A tryptophan on a helix presents its broad aromatic ring at this site on a bacterial MbtH-like domain-containing protein. Nonpolar side chains continue along the helix, while neighbouring strands and loops supply further aromatic and charged groups.

The target sequence is MTLTTEPQILWRVLRNCEGRYSMTRATHPIPAGWTPVGDPALRTDCLARIGALWTDMRPLSVQEALA

The starting design, a minibinder of 78 residues, is SNNDDMPIFDPEVGIDLIKIYIRNLKRLGDTKMAKKFEKKLERIKGLKSEKEKLRQLKRLLRQSQDRIILVIKELANQ

All structures and outcomes here are computed, and none has been measured in an experiment. The binder meets the target with an early loop and with helices 1 and 3, both of which reach that tryptophan, Trp54. Each trial makes substitutions in the best binder so far, called the reference.

Problem: Were the binder to carry Y21V, how would it fare relative to the starting design?

Solution: It is predicted to fare far better. In helix 1, the binder's Tyr21 rests against target Ile50 and Trp54 and hydrogen bonds to the latter. Valine keeps only the nonpolar contact with Trp54, but the binder's loop gains a backbone hydrogen bond from Pro7 to target Ser22, and its Phe9 meets target Thr24 and His28. The smaller side chain may let the whole binder settle more comfortably. Y21V is carried forward.

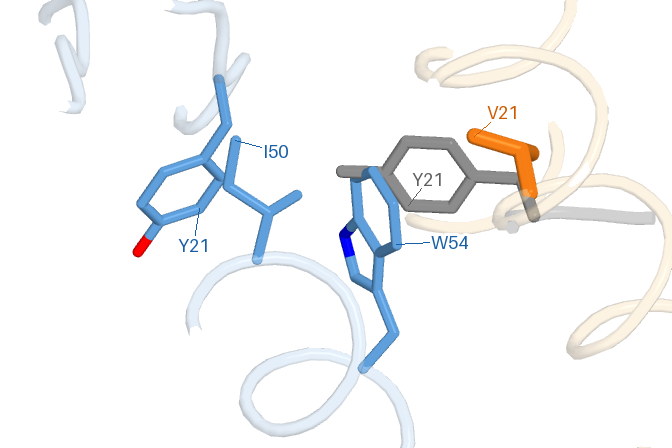
Binder substitution Y21V, with the old side chain gray, the new one orange, and target Tyr21, Ile50 and Trp54 blue. The close-ups each come from a single predicted structure, whose polar contacts are dashed; a bond that most other predictions lack is treated as absent in the text.

Problem: Is this binder improved by M6L?

Solution: It appears not; predicted binding worsens. The binder's loop residue Met6 lies against target Arg20 and Trp34, whereas leucine meets Ser22 and Pro31. Binder Ile8 reaches target His28, but the loop contacts just gained disappear. A branched side chain seems to seat the loop less well than flexible methionine, which stays.

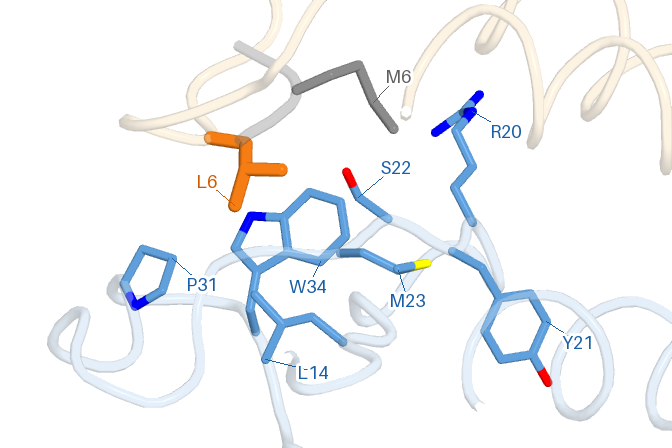
M6L amid target residues including Arg20, Ser22, Pro31 and Trp34.

Problem: Assume I68L is introduced. Is binding predicted to drop?

Solution: No, it is predicted to rise. Both side chains touch target Trp54 from helix 3. Binder Ala76 gains contact with target Pro59, while binder Ile72 leaves Trp54. Since size and polarity hardly change, leucine's shape probably suits the ring better. I68L joins the reference.

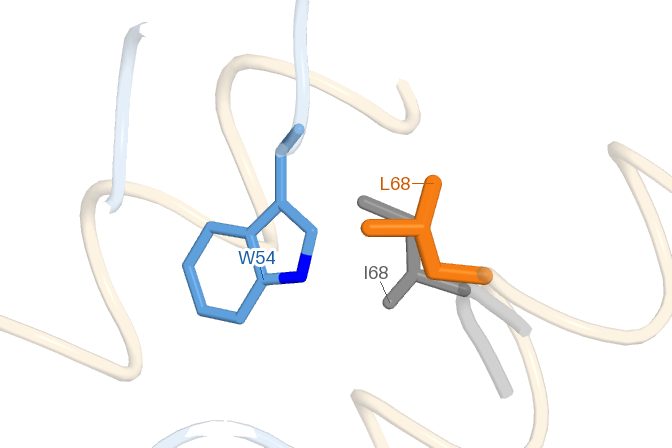
I68L beside target Trp54.

Problem: How would a binder carrying F9E compare with the reference?

Solution: It is expected to be on par. Glutamate preserves this loop position's contacts with target Thr24 and His28, adding a salt bridge to Arg25 and hydrogen bonds to His28 and the Arg25 backbone. Binder Val13 loses target Met23. The new polar bonds may only repay the cost of taking a charge out of water. The reference keeps Phe9.

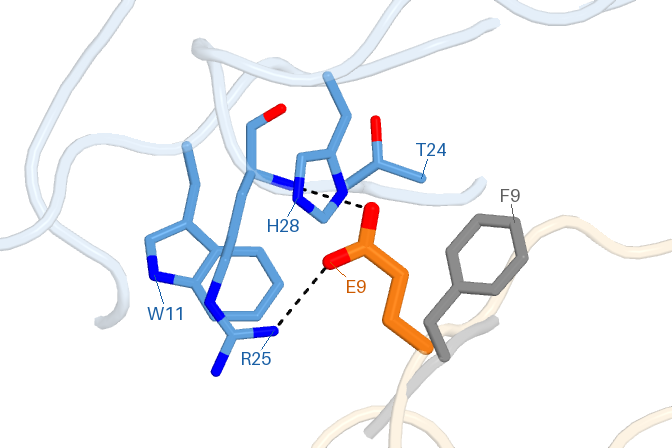
F9E with target Trp11, Thr24, Arg25 and His28.

Problem: Do P7V and L68K together improve the binder?

Solution: It appears not; predicted binding is far worse. Valine retains the loop's backbone bond to target Ser22 and its contact with Pro31, but no longer nestles against Ser22 or Trp34. Lysine only grazes target Trp54, and the binder shifts on the target. A charge is plausibly a poor replacement for leucine beside that ring, though either substitution could be responsible. Neither is kept.

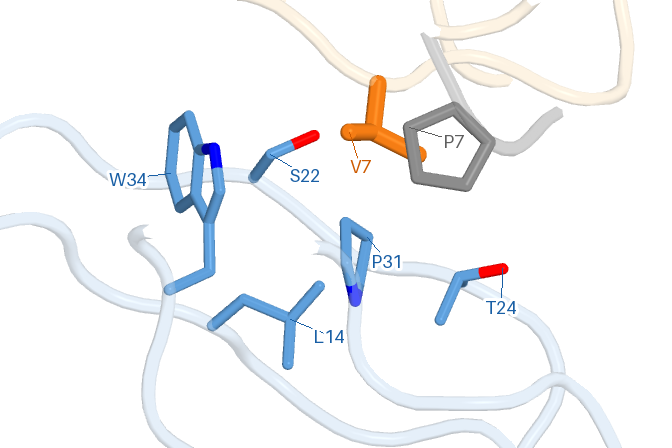
P7V near target Leu14, Ser22, Thr24, Pro31 and Trp34.

Problem: Suppose R62D is made. Is binding predicted to fall?

Solution: Yes, it is predicted to fall sharply. The binder's Arg62, in helix 3, lies against target Arg20. Aspartate keeps that contact and adds a salt bridge, while binder Asp10 loses its own bridge to target Arg25. This exchange does not readily explain so large a loss, and it shows that pairing opposite charges is no guarantee of improvement. The reference stands.

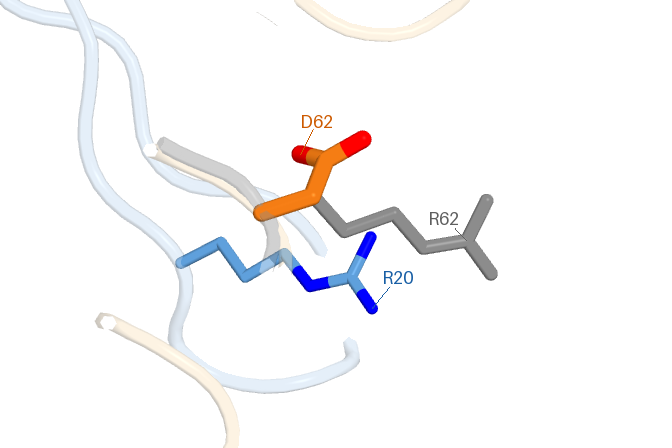
R62D next to target Arg20.

Problem: Were the binder to carry I20Y, how would it fare?

Solution: It is predicted to fare far worse than the reference. From helix 1, the binder's Ile20 spans target Leu47 and Trp54, but tyrosine touches only Leu47. Its long, rigid ring probably cannot fit against both. Isoleucine remains.

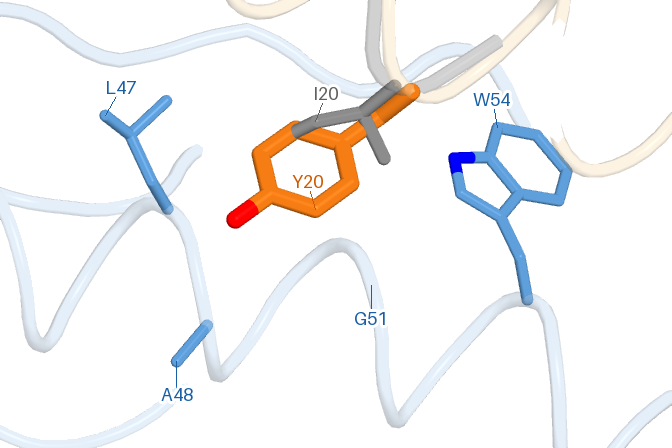
I20Y with target Leu47, Ala48, Gly51 and Trp54.

Problem: Is the binder improved by P7I combined with I20L?

Solution: It appears not; modelled binding weakens. Isoleucine in the loop holds target Pro31, Trp34 and the backbone bond to Ser22, but loses proline's close fit against that serine. Leucine in helix 1 keeps target Trp54 and trades Leu47 for Ile50, and binder Ile72 gains target Arg58. The two effects cannot be separated, and both substitutions are dropped.

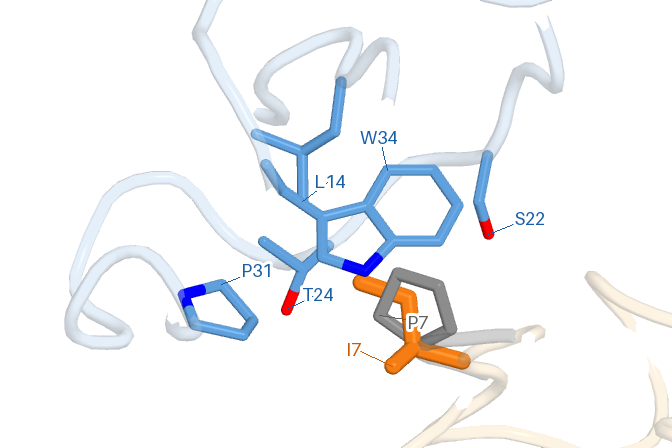
P7I among target Leu14, Ser22, Thr24, Pro31 and Trp34.

Problem: Assume M6F is introduced. Is binding expected to drop?

Solution: Yes, a drop is predicted. Phenylalanine retains methionine's contacts with target Arg20 and Trp34 and adds Ser22, so no lost contact accounts for the result. With leucine also unfavourable, this loop position may prefer a slender, flexible chain. The binder keeps Met6.

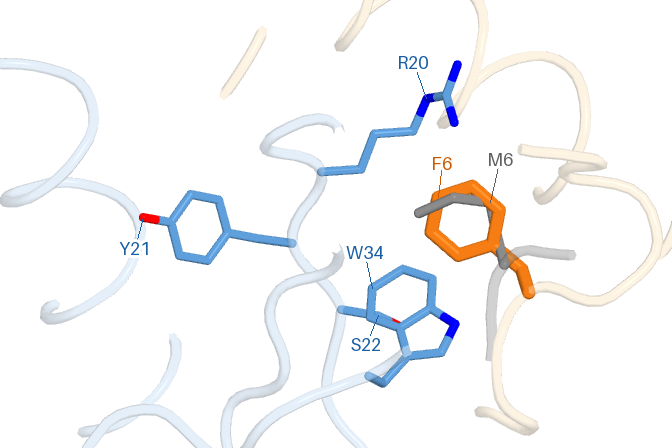
M6F alongside target Arg20, Tyr21, Ser22 and Trp34.

Problem: How would P7W fare relative to the reference?

Solution: The prediction puts it about level. Tryptophan keeps the backbone bond to target Ser22 and the contacts with Pro31 and Trp34, and extends to Leu14, Thr24 and His28. Other loop contacts form too, but binder Asp10, Glu12 and Val13 lose their links to target Arg25, Arg43 and Met23, respectively. Gains and losses seem to cancel, and proline stays.

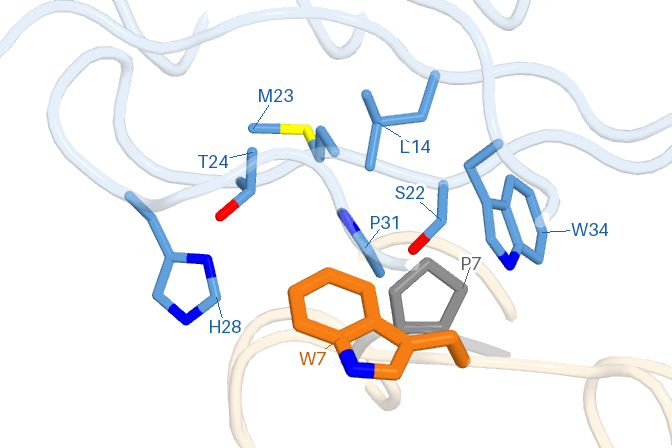
P7W with target residues including Leu14, Ser22, Thr24, His28, Pro31 and Trp34.

Problem: Does pairing F9Y with L68D improve the binder?

Solution: It appears not; computed binding is much worse. Tyrosine touches target Thr24 and His28 just as phenylalanine does. Aspartate, however, gives up target Trp54 and finds no lasting partner, and the losses elsewhere include binder Ile72's contact with target Met57. Removing leucine from the ring is the likelier cause, although this trial does not isolate it. Neither substitution is adopted.

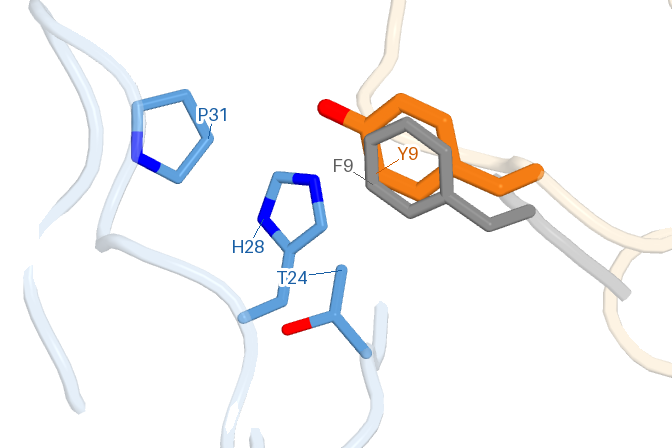
F9Y beside target Thr24, His28 and Pro31.

Problem: If F9D is introduced, is binding predicted to decline?

Solution: No, it is predicted to stay level. Like glutamate, aspartate keeps target Thr24 and His28, forms a salt bridge with Arg25, and hydrogen bonds to His28 and the Arg25 backbone. It also reaches target Trp11, while binder Val13 again leaves target Met23. Aromatic and acidic side chains seem comparably suited here. The reference is unchanged.

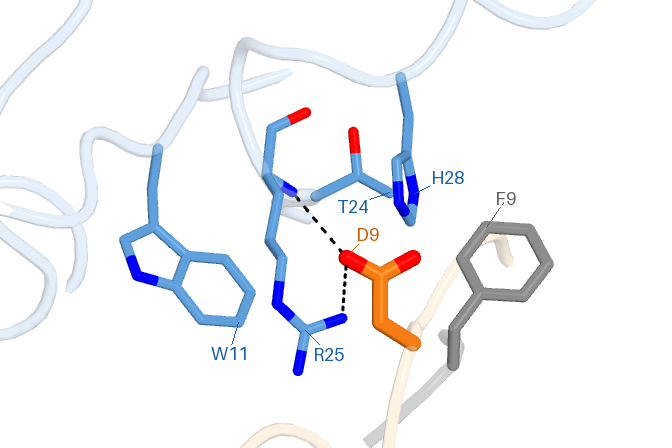
F9D near target Trp11, Thr24, Arg25 and His28.

Problem: Were the binder to carry N24K and K40E, how would it compare?

Solution: It is expected to bind less well than the reference. The binder's Asn24, in helix 1, only brushes target Trp54 and Thr55, whereas lysine lies against Gly51 and hydrogen bonds to its backbone and to Thr55. Binder position 40, in helix 2, has no stable contact either way. These contacts leave the decline unexplained, and the pair is set aside.

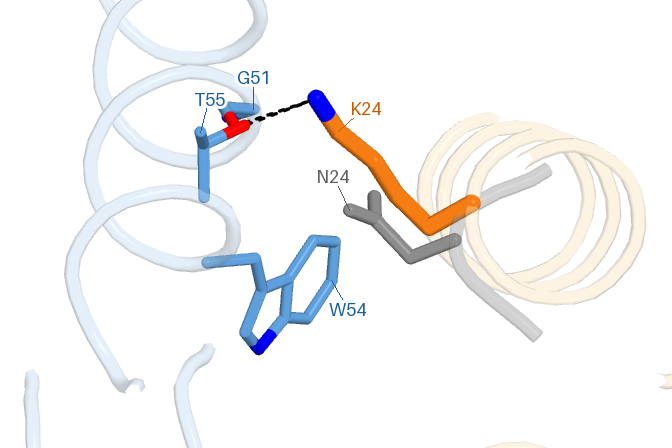
N24K with target Gly51, Trp54 and Thr55.

Problem: Is this binder improved by D66P?

Solution: It appears not; predicted binding worsens greatly. The binder's Asp66 forms a salt bridge with target Arg20, and proline offers nothing in its place. Binder Arg62 also parts from Arg20, among other losses. Proline lacks a backbone amide hydrogen, so it may distort helix 3 as well as remove the charge. Aspartate is retained.

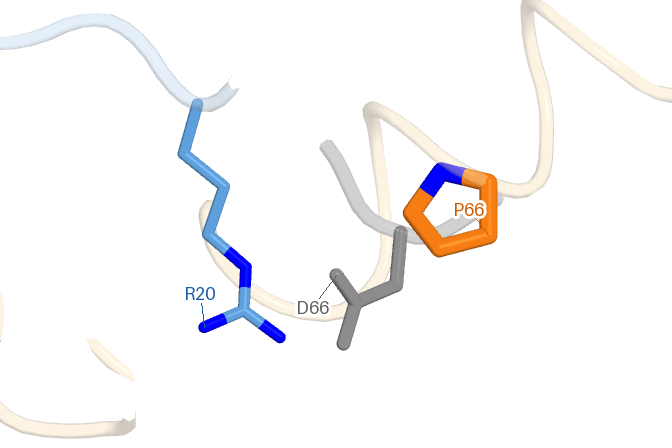
D66P and target Arg20.

Problem: Assume V13T and R62P are introduced. Is binding predicted to drop?

Solution: No, it is predicted to rise. In helix 1, the binder's Val13 touches target Trp11 and Met23. Threonine, similar in shape but bearing a hydroxyl, keeps Trp11, loses Met23 and hydrogen bonds to target Arg43. Proline maintains arginine's contact with target Arg20. The new bond may outweigh losses elsewhere, including binder Leu17's contact with target Leu47, but this trial alone cannot assign credit. Both substitutions enter the reference.

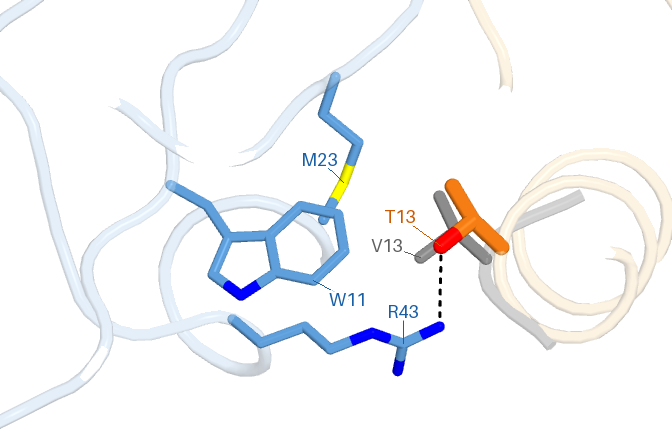
V13T among target Trp11, Met23 and Arg43.

Problem: How would the binder fare with I8V?

Solution: It is predicted to match the reference. Either loop side chain only skims target Ser22, so trimming a carbon probably matters little. Binder Arg27 loses a hydrogen bond to the target's Trp54 backbone without evident cost. Isoleucine stays.

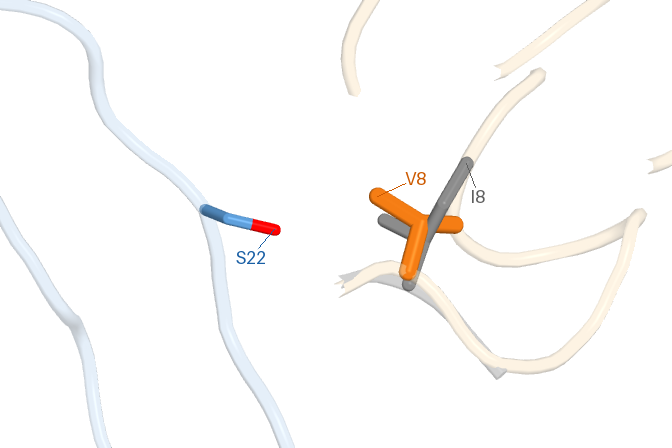
I8V next to target Ser22.

Problem: Is the binder improved by the reversal P62R?

Solution: It appears not; predicted binding hardly changes. Arginine meets target Arg20 as proline does. Binder Leu17 regains target Leu47, while binder Arg27 loses its bond to target Trp54. Because arginine and proline perform alike, the earlier paired gain probably comes from V13T. The reference keeps proline.

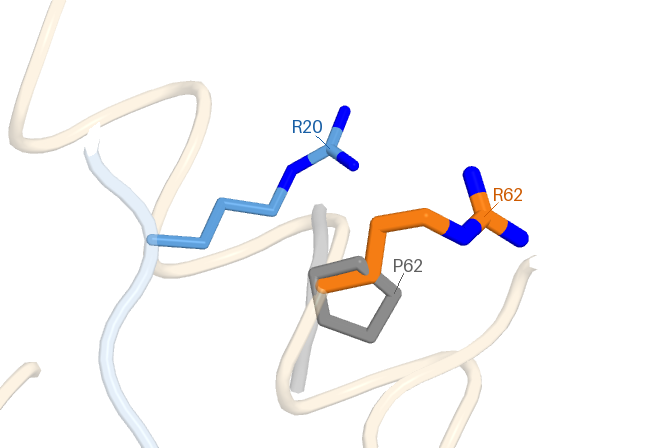
P62R beside target Arg20.

Problem: Suppose K40E is made alone. Is binding predicted to fall?

Solution: No, it is predicted to hold steady. Neither side chain makes lasting contact with the target from helix 2, which presumably makes the charge reversal harmless. This points to N24K as the cause of that earlier pair's decline, although the reference has since changed. K40E is not carried forward.

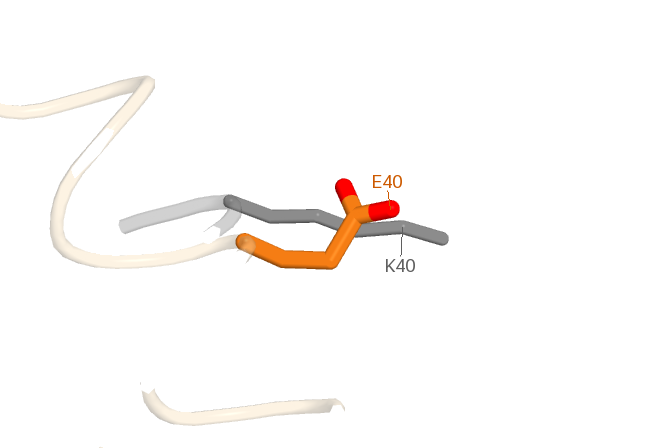
K40E, with no target residue close enough to be drawn.

The best design overall combines V13T, Y21V, R62P and I68L. It is predicted to bind far better than the start, and its interface is modelled with confidence.

Its sequence is SNNDDMPIFDPETGIDLIKIVIRNLKRLGDTKMAKKFEKKLERIKGLKSEKEKLRQLKRLLPQSQDRLILVIKELANQ

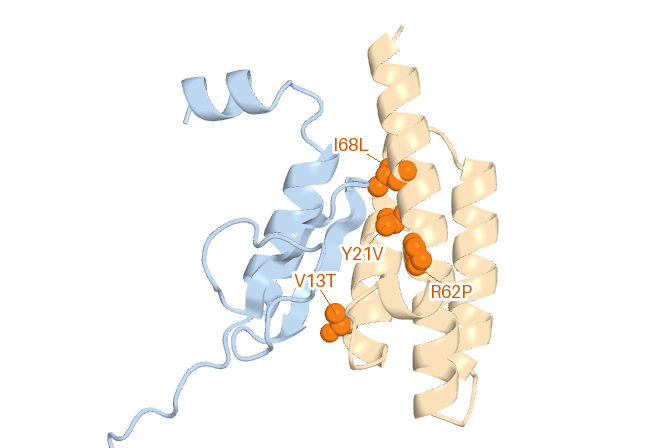
The whole final complex, with the target pale blue, the binder pale orange and the side chains that differ from the start as orange spheres.

The predictions favour a binder that surrounds target Trp54 with modestly sized nonpolar side chains: its own Ile20, Val21 and Leu68, with Ile20 also covering target Leu47. Tyrosine at binder position 20 or 21 is strongly disfavoured. Charge at 68 also looks risky, though it appears only in paired substitutions.

Around this core, the models favour polar partners for the target's arginines. Binder Thr13 and Asp16 engage target Arg43, and binder Asp66 pairs with target Arg20. Binder position 62 accepts arginine or proline, but aspartate there and proline at 66 are best avoided, as, probably, is lysine at 24.

In the binder's loop, the predictions prefer flexible methionine at 6 over leucine or phenylalanine. Position 7 accepts proline or tryptophan, each with a backbone bond to target Ser22, and position 9 can be phenylalanine or acidic. Extra contacts alone bring no predicted benefit in this loop, where fit appears to matter more.